Interviewer: The target is a nucleotidyltransferase family protein from Actinomycetota: MVQPPFDPYAILAALERHRVTYILIGSFARVVRGAEELPDGIDLVVPQRPETFRRLEQALGDLGATPADGKTLTLDENTPERQAVVELTSPEGTIKVVLEPAGTRGYDDLRRASTQEYLGRGLRPSIASTGDLARMLGALGREQDVSKLHALRRITELERSLGHGLAL

The starting antibody Fv is: VH: EVQLQQSGAELVRAGSSVKMSCKASGYNFFFFHMNWVKQRPGQGLEWIGYIFPLLEKTKYNEKFKGKTTLTVDKSSSTAYMQLRSLTSEDSAVYFCARSPLVDEKEPKDYWGQGTTLTVSS VL: DIQMTQTTSSLSASLGDRVTISCRASQDIDKELNWYQQKPDGTVSLLIYYASKLASGVPSRFSGSGSGTDYSLTISNLEQEDIATYFCQQNLLYPWTFGGGTKLEIK

Co-folded model of the target and the binder:
């Protein structure tokens, strides 16, 4: 019953204000696609370029986001070699910067099938395709994810019958 | 405490429309599918469809697609179902229900008390 | 659409009995099956999810089993409060579909 606060609109607005290039993945992206999960934060994949990291750090600063491990936040070309995921906490919810998304080659891999989805309030974030969300989740190989994969399967079947997105 | 409070019983004429409500409290209305289910007397349960309030996206059972419209009022945490072109076959109890989540550790559903619709000729 | 069949529409049993209610799906549903209880006053609640897992607050005398197309709900040590109609429901693919229900009565 008790859930930590989570305001996806506040987080996404900060990312858009600083013109951060990103693709949403993880539970919130699955929920946007129609999954019956309770989203727990924003997971994002970014191009690993210095300008993208600078803008992302500015957006995270505006949100009061700090690393969950208590260390100083540093996003640079060396971060992926040390961390696959940078987890942050903020007053608006958990944020994960996923530098090595499981089962993929990162941002450029995911970009091919991603679509922009209007969430209201002027926000149109890029969301990974249902197929790529399933690919990432399946690559983790965890038993607790079976029902989540079934949900993505039925969403994929719905999308094919309606002709939505690149996956048809 | 999670509660789903449905609007009262309806007696309506064949051929008309009706709109019933389901007011949610005790949880974050935006993040959960709201399902609607039909039960005719002495019959089983039929899933009508759901609405996802955050995005106002709907999914309908094809059987009900021309019959029903699902909407929400986010500011009042209320879901609505409109039935059109009513016939005697629409006489039933209609439930709203919040389904358990696929990843919930101790899942629990919540059902409204039901709204009885009687269609007269 | 996946059809769900409960061949037994009503069942009578004595207090303390062990009863089993069956449900069959028209195709493999990979344990994506729920059981619901509807009390005589019309109240509906989830008993079992994912074929065999107990929902929050459900007494341990309820259990579910099955895989593939064949599933069952077992009530051990039957109590007066168990008078209800029991529905299975698949949640593998849309549309969600329910079995026709099994009404349980106490002799």
């Amino acid at each position: 019953m008790v859930q930590p606060p989570f305001d996806p609109y506040a987080i996404l607005a900060a990312l858009e204000r600083h013109r951060v290039t990103y693709i949403l993945i993880g539970s919130f992206a699955r929920v946007v696609r129609g999954a019956e999960e309770l989203p727990d934060g924003i997971d994002l994949v970014v191009p690993q370029r210095p300008e993208t990291f600078r803008r992302l750090e500015q957006a995270l600063g505006d949100l009061g986001a700090t690393p969950a491990d208590g260390k100083t936040l540093t996003l640079d070309e060396n971060t992926p070699e040390r961390q696959a995921v940078v987890e942050l906490t903020s007053p608006e919810g958990t944020i994960k910067v996923v530098l090595e998304p499981a089962g993929t080659r990162g941002y450029d891999d995911l970009r091919r099938a991603s679509t922009q989805e209007y969430l209201g309030r002027g926000l149109r974030p890029s969301i990974a395709s249902t197929g790529d969300l399933a690919r990432m989740l399946g690559a983790l190989g965890r038993e607790q994810d079976v029902s989540k994969l079934h949900a993505l399967r039925r969403i994929t079947e719905l999308e094919r019958s309606l002709g939505h997105g690149l996956a048809l | 405490e999670v509660q789903l409070q449905q609007s009262g019983a309806e007696l309506v004429r064949a051929g008309s429309s009706v709109k019933m409500s389901c007011k949610a409290s005790g949880y974050n209305f935006f993040f959960f599918h709201m399902n609607w289910v039909k039960q005719r007397p002495g019959q089983g349960l039929e899933w009508i469809g759901y609405i996802f309030p955050l995005l106002e996206k709907t999914k309908y059972n094809e059987k009900f697609k021309g019959k029903t419209t699902l909407t929400v009022d986010k500011s009042s945490s209320t879901a609505y179902m409109q039935l059109r072109s009513l016939t005697s076959e629409d006489s039933a109890v209609y439930f709203c229900a919040r389904s358990p989540l696929v990843d919930e550790k101790e899942p629990k559903d919540y059902w409204g008390q039901g709204t009885t619709l009687t269609v007269s000729s | 659409d996946i059809q769900m069949t409960q061949t037994t529409s009503s069942l009578s049993a004595s207090l303390g009995d062990r009863v089993t209610i069956s449900c069959r799906a028209s195709q493999d549903i990979d344990k994506e099956l729920n059981w619901y209880q509807q009390k005589p006053d019309g109240t509906v609640s989830l008993l079992i999810y994912y074929a065999s897992k107990l929902a929050s607050g459900v007494p341990s005398r309820f259990s579910g089993s099955g895989s593939g197309t064949d599933y069952s709900l077992t009530i051990s040590n039957l109590e007066q409060e168990d008078i209800a109609t029991y529905f299975c429901q698949q949640n593998l693919l849309y549309p969600w579909t329910f079995g026709g229900g099994t009404k349980l009565e106490i002799k």

How does it sit?

Designer: Every structure and change in binding here is a computer prediction, with nothing measured. H: and L: mark the heavy and light chains, numbered sequentially, and unprefixed residues belong to the target. The heavy chain covers the loop from Gly34 to Pro39 and nearby Tyr9, Val31 and Val32, with CDR-H3 reaching Lys148. The light chain lies against helical His150, Arg154 and Glu157.

Interviewer: Suppose H:Asn35 to Lys, H:Phe52 to Val and H:Ser99 to Lys are present. The old Asn and Ser graze Glu36, and the Phe rests on Val31. Is this a poorer binder?

Designer: Yes, a far poorer one by prediction, with no reliable pose. Two long cations may crowd the approach to Glu36, or Val may be too small, but the edits can't be separated.

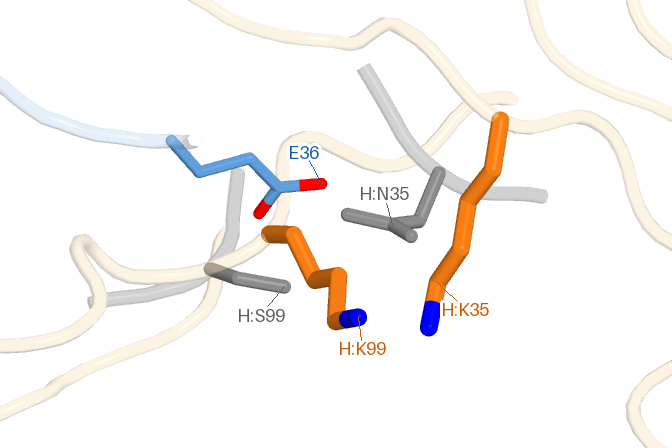
H:Ser99 to Lys and H:Asn35 to Lys near Glu36, with old side chains gray, new ones orange and target residues blue. Dashes in these pictures mark polar contacts in a single prediction; the text goes by what most predictions agree on, which may be fewer bonds.

Interviewer: H:Asp103 forms a salt bridge with Lys148 but sits near the like charge of Glu37. What's H:Asp103 to His likely to do to binding?

Designer: Likely diminish it greatly. The model finds no convincing placement, perhaps because the ring fits badly between those residues.

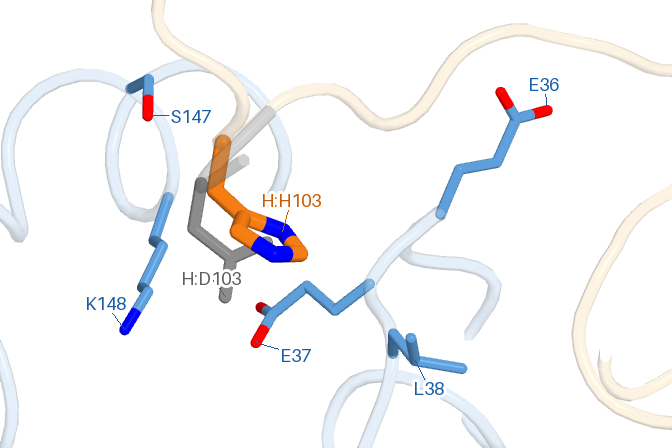
H:Asp103 to His, with Glu37, Leu38 and Lys148.

Interviewer: H:Val102 contacts Glu36, Ser147 and Lys148, with a backbone hydrogen bond to Glu36. L:Asn91 and L:Tyr94 meet Arg154. Are H:Val102 to Tyr, L:Asn91 to His and L:Tyr94 to Trp tolerated without loss of affinity?

Designer: Yes, predicted affinity is about unchanged. The new Tyr only brushes Ser147, the His grazes Arg154, and the Trp leans on Leu158. That hydrophobic contact may offset the losses. The baseline, our best design so far, stays.

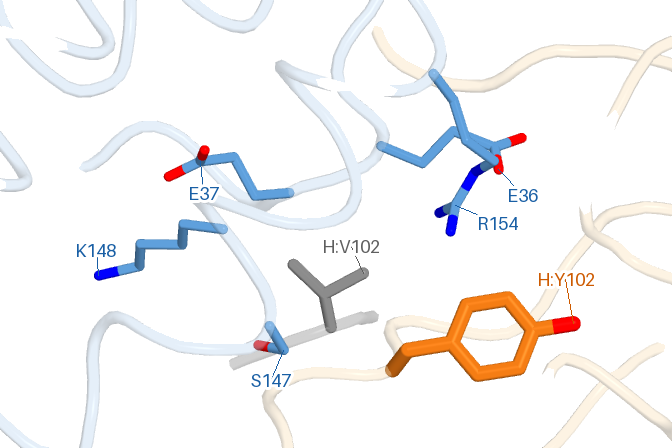
H:Val102 to Tyr, with Glu36, Ser147 and Lys148.

Interviewer: L:Tyr50 has no steady target contact. Is binding lost with L:Tyr50 to Trp?

Designer: No, it's expected to be preserved. The larger ring reaches His150, but apparently adds too little to displace the baseline.

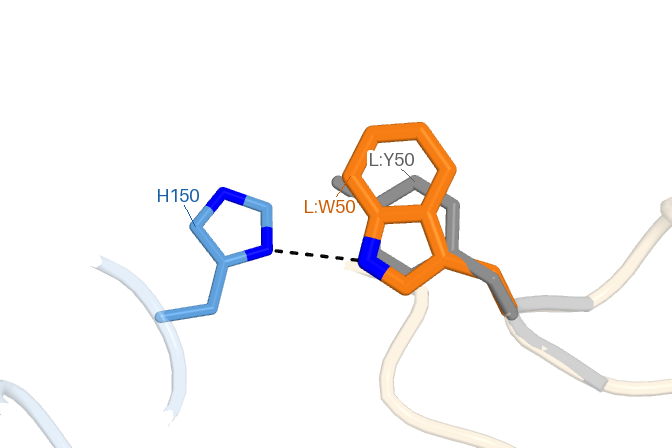
L:Tyr50 to Trp beside His150, with the old binder overlaid on the new pose.

Interviewer: H:Leu55 nestles against Val32 and Leu119. Does H:Leu55 to Met help or hurt?

Designer: Neither, in the model. Met keeps both contacts, so this greasy patch seems to accept either side chain. The H:Asp103 salt bridge disappears, and the edit isn't kept.

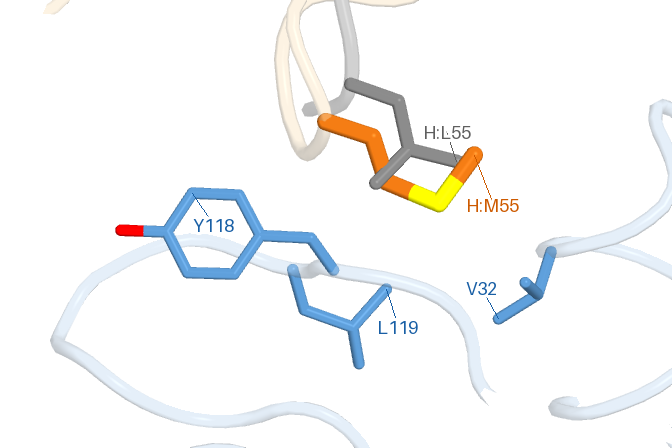
H:Leu55 to Met, with Val32, Tyr118 and Leu119.

Interviewer: Back to H:Asp103, between Glu37 and Lys148. Rate H:Asp103 to Asn: helps, hurts, or neutral?

Designer: It's predicted to help, and joins the baseline. Asn hydrogen-bonds to the Leu38 backbone. The pose shifts, moving H:Phe31 from Pro39 to Tyr9, Phe28 and Val31, and loosening H:Leu55. Removing repulsion from Glu37 probably outweighs losing the salt bridge. Since His fares badly, a compact amide seems to matter too.

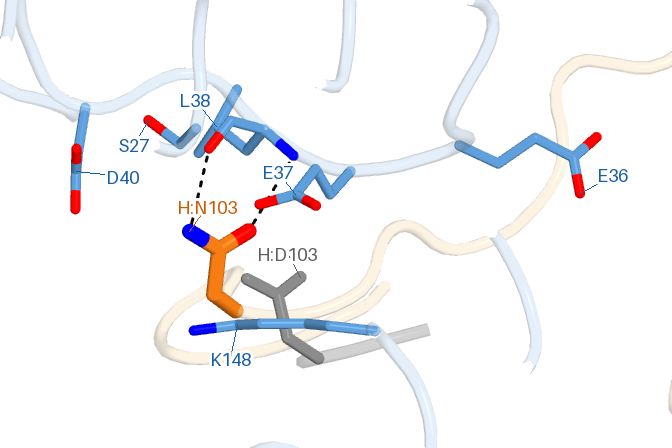
H:Asp103 to Asn, with Glu37, Leu38 and Lys148.

Interviewer: H:Val102 now pairs its backbone with Glu36 and Leu38 and touches Glu37, Ser147 and Lys148. With H:Val102 to Ile, would this be a poorer binder?

Designer: No, it's modelled as about as good as before. Ile keeps those contacts and adds packing against Glu36, while L:Glu32 loses its packing with Ser147. The backbone bonds presumably don't need an extra carbon. Val stays.

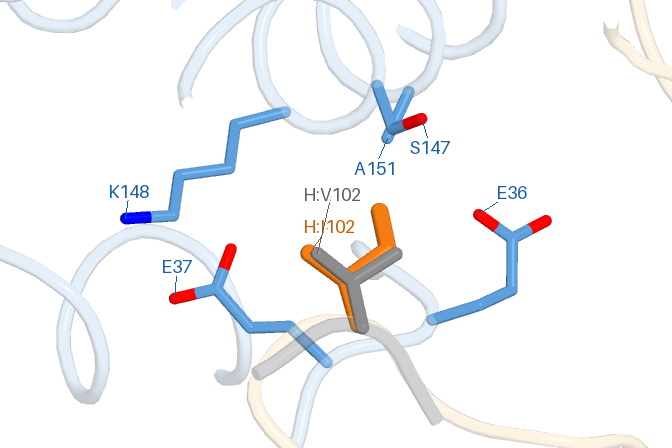
H:Val102 to Ile, with Glu36, Glu37, Ser147 and Lys148.

Interviewer: H:Leu55 now skims Val32 and Tyr118, H:Leu101 lies along Glu36, Glu37 and Leu38, and H:Glu104 touches Leu38. What are H:Leu55 to Ile, H:Leu101 to Gln and H:Glu104 to Arg likely to do?

Designer: Likely weaken binding severely, and no dependable pose emerges. A polar Gln may cover the loop less well than Leu, though either other edit could be responsible.

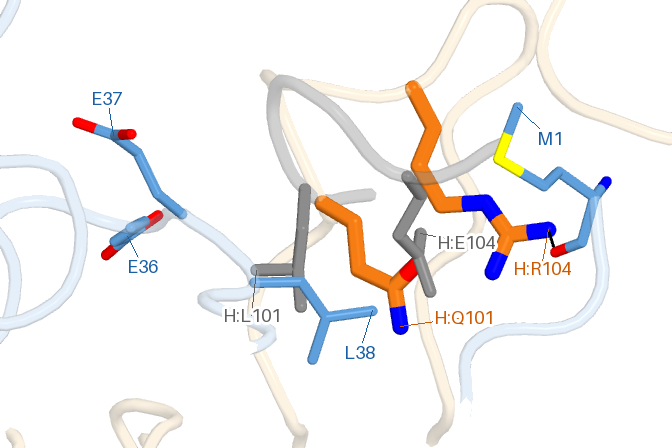
H:Leu101 to Gln and H:Glu104 to Arg, with Glu36, Glu37 and Leu38.

Interviewer: H:Leu101 and H:Val102 hold that loop, and L:Leu93 grazes Arg154. Are H:Leu101 to Ala, H:Val102 to Met and L:Leu93 to Ile tolerated?

Designer: No, much of the predicted affinity is lost, and the placement is uncertain. Ala would remove most of the side chain covering the loop, a plausible cause that isn't isolated here.

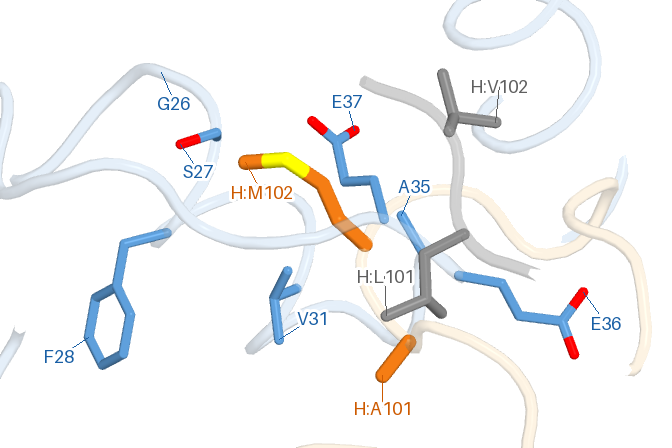
H:Val102 to Met and H:Leu101 to Ala, overlaid on the earlier design's pose, with Ala35, Glu36 and Glu37.

Interviewer: L:Asn91 hydrogen-bonds to Arg154 through its own backbone. Is binding lost with L:Asn91 to Leu?

Designer: No, the model shows a gain, so Leu is carried forward. The backbone bond persists. H:Tyr50 gains hydrogen bonds to Glu36 and the Gly34 backbone, and H:Phe31 returns to Pro39. Leu adds no target contact, so its effect may be indirect, through how the antibody's loops settle.

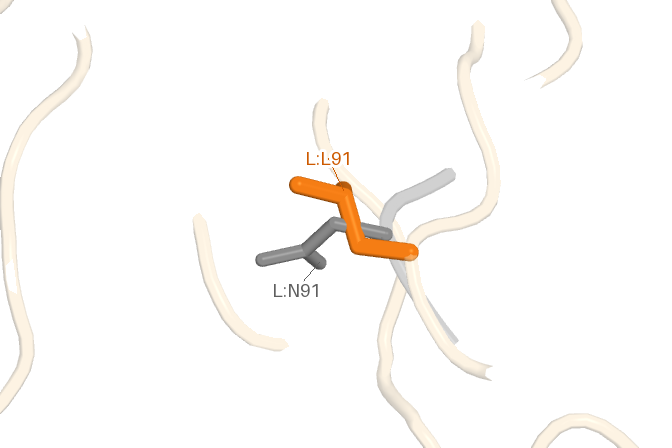
L:Asn91 to Leu, with no target residue near enough to draw.

Interviewer: H:Ser99 has no lasting contact, H:Val102 meets Glu37, Leu38 and Lys148, and L:Glu32 hydrogen-bonds to Ser147 and His150. Do H:Ser99 to Pro, H:Val102 to Ile and L:Glu32 to Asn help or hurt?

Designer: They help predicted binding, and all enter the baseline. Ile has backbone bonds to both Glu36 and Leu38, Asn keeps His150, and H:Lys59 gains a bond to the Gly34 backbone. Pro stays off the target but may stiffen CDR-H3. Ile alone was neutral on an earlier baseline, so the credit stays with the set.

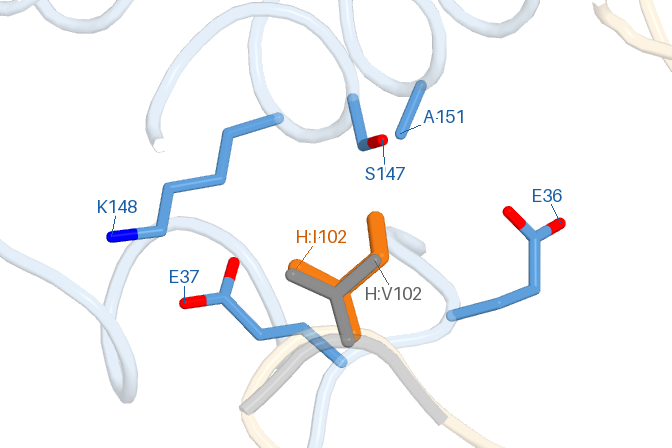
H:Val102 to Ile, with Glu36, Glu37, Ser147 and Lys148.

Interviewer: H:Leu54 sits against Tyr9 and Phe28. How do you rate H:Leu54 to Met?

Designer: It hurts, according to the prediction. Met keeps Phe28 but loses Tyr9, which H:Phe30 picks up. Branched Leu probably fills the space between those rings better, and it stays.

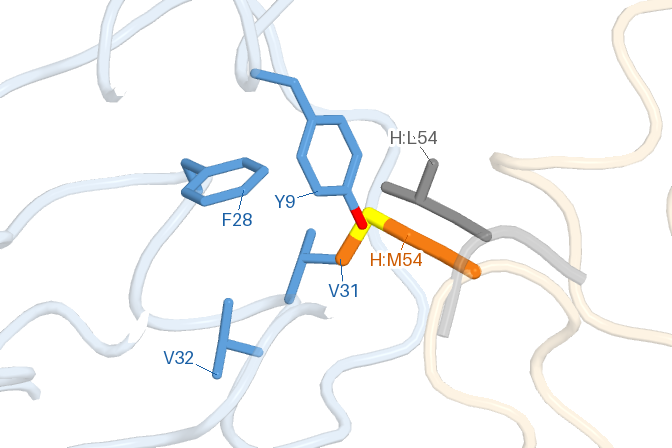
H:Leu54 to Met, with Tyr9 and Phe28.

Interviewer: H:Phe32 touches Leu38, L:Tyr50 skims Val146, Ser147 and His150, and L:Leu91 has its backbone bond to Arg154. Suppose we have H:Phe32 to Asn, L:Tyr50 to Phe and L:Leu91 to Tyr. A poorer binder?

Designer: Yes, a much poorer one is predicted. The new Phe meets His150 and the Tyr keeps the backbone bond, but Asn lets go of Leu38. The pose shifts, and H:Tyr50 loses its bond to Glu36. Lost hydrophobic cover or a bulky ring at L:91 could each contribute.

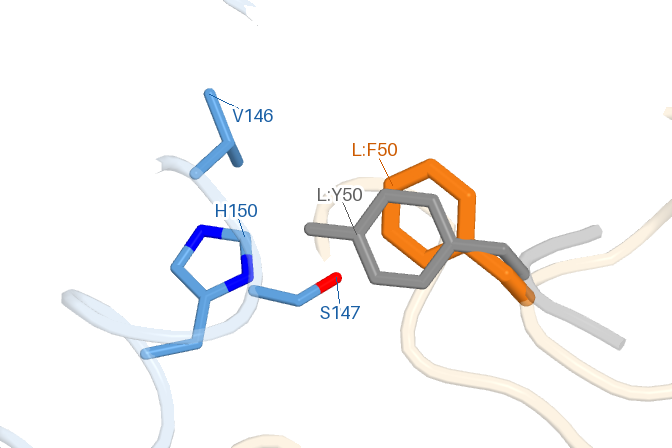
L:Tyr50 to Phe, with Val146, Ser147 and His150.

Interviewer: H:Phe31 contacts Phe6, Pro8 and Pro39, H:Tyr50 hydrogen-bonds to Glu36, and H:Phe52 rests on Val31. What are H:Phe31 to Leu, H:Tyr50 to Asn and H:Phe52 to Tyr likely to do?

Designer: Likely enhance binding, and they become the baseline. Leu keeps only Phe6, Asn still bonds to Glu36, and Tyr stays on Val31. H:Phe32 gains Gln3, and the H:Leu54 backbone bonds to Tyr9. Smaller side chains may let their neighbours settle closer, though no edit is isolated.

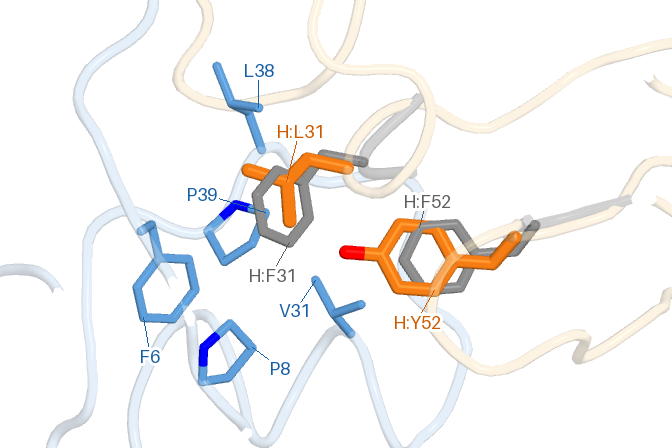
H:Phe31 to Leu and H:Phe52 to Tyr, with Phe6, Pro8, Val31 and Pro39.

Interviewer: L:Leu92 lightly touches Arg153 and Arg154. Is L:Leu92 to Asp tolerated?

Designer: No, computed affinity drops sharply. Despite the opposite charge, Asp only grazes Arg154. Some heavy-chain contacts appear, but H:Lys59 loses Gly34 and its salt bridge with Glu36. Asp may pay for shedding water without gaining a partner, though the contacts don't explain those distant changes.

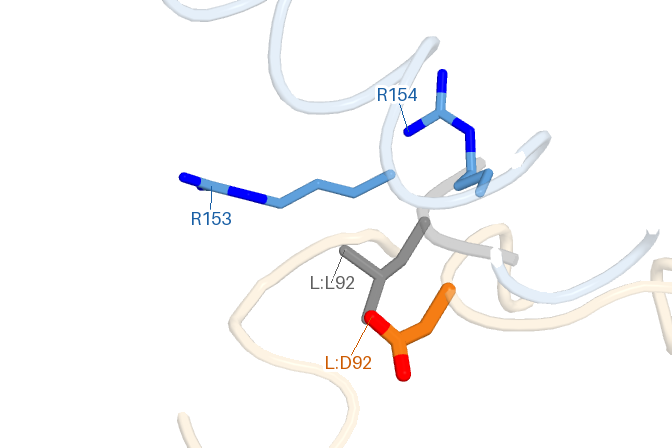
L:Leu92 to Asp, with Arg153 and Arg154.

Interviewer: H:Leu31 touches Phe6, H:Asn50 bonds to Glu36, and H:Leu101 covers Glu36 through Leu38. Is binding lost with H:Leu31 to Tyr, H:Asn50 to Tyr and H:Leu101 to Lys?

Designer: Yes, predicted binding declines steeply, leaving no trustworthy pose. Earlier baselines carry rings at H:31 and H:50, so suspicion falls on Lys, even beside two glutamates. That remains an inference.

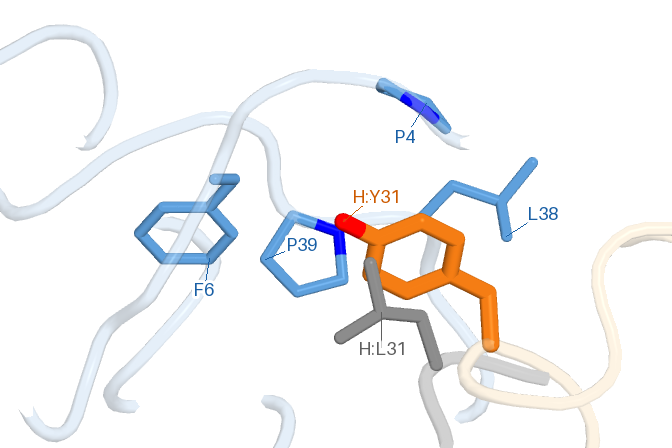
H:Leu31 to Tyr, with Phe6, Leu38 and Pro39.

Interviewer: H:Phe32 meets Gln3 and Leu38, H:Leu54 meets Pro8, Tyr9 and Phe28, and H:Leu101 lines the loop. Do H:Phe32 to Ile, H:Leu54 to Tyr and H:Leu101 to Ala help or hurt?

Designer: They hurt badly in the model, which can't settle on a pose. All three reshape hydrophobic contacts. Every candidate replacing H:Leu101 fares this way, which suggests it matters, although it never changes alone.

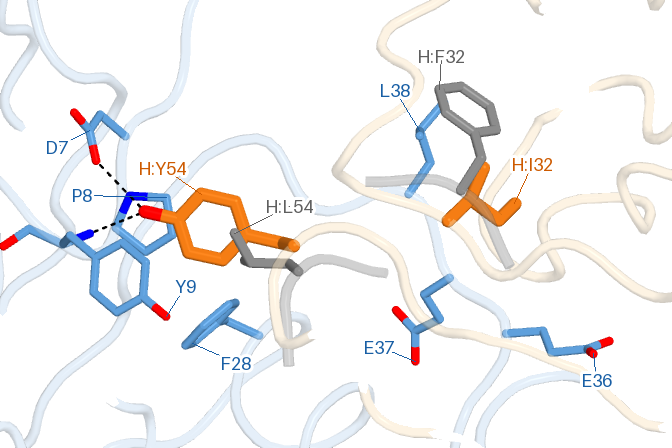
H:Leu54 to Tyr and H:Phe32 to Ile, with Pro8, Tyr9, Phe28 and Leu38.

Interviewer: Which design is best overall?

Designer: The current baseline, predicted to bind far better than the start, with a confidently modelled interface. It carries H:Phe31 to Leu, H:Tyr50 to Asn, H:Phe52 to Tyr, H:Ser99 to Pro, H:Val102 to Ile, H:Asp103 to Asn, L:Glu32 to Asn and L:Asn91 to Leu.

Its sequence is: VH: EVQLQQSGAELVRAGSSVKMSCKASGYNFFLFHMNWVKQRPGQGLEWIGNIYPLLEKTKYNEKFKGKTTLTVDKSSSTAYMQLRSLTSEDSAVYFCARPPLINEKEPKDYWGQGTTLTVSS VL: DIQMTQTTSSLSASLGDRVTISCRASQDIDKNLNWYQQKPDGTVSLLIYYASKLASGVPSRFSGSGSGTDYSLTISNLEQEDIATYFCQQLLLYPWTFGGGTKLEIK

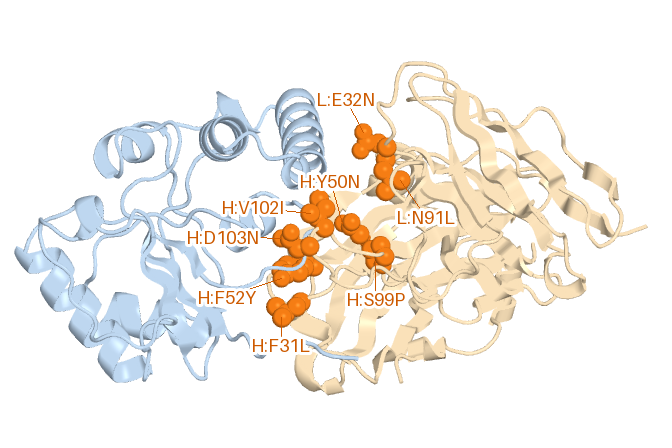
The final complex, with the target pale blue, the binder pale orange and side chains that differ from the start as orange spheres.

Interviewer: What does this target want from a binder?

Designer: The predictions favor a close hold on the loop from Glu36 to Leu38: Leu at H:101, Val or Ile at H:102 with its backbone paired to the loop, and neutral Asn at H:103. H:Asn50, H:Lys59 and L:Tyr94 give Glu36 polar partners.

Around that, they favor hydrophobic cover, with H:Leu54 against Tyr9 and Phe28, Leu or Met at H:55, a ring at H:52 on Val31, and H:Phe32 on Leu38. In the light chain, polar L:Asp30 and L:Asn32 meet His150, Leu suits L:91, and L:Leu93, L:Tyr94 and L:Trp96 surround Arg154.

They disfavor Asp or His at H:103, Met at H:54, Asp at L:92 and, less certainly, any replacement of H:Leu101. A charged target residue nearby is not reason enough to add the opposite charge, since no candidate that does so improves predicted binding.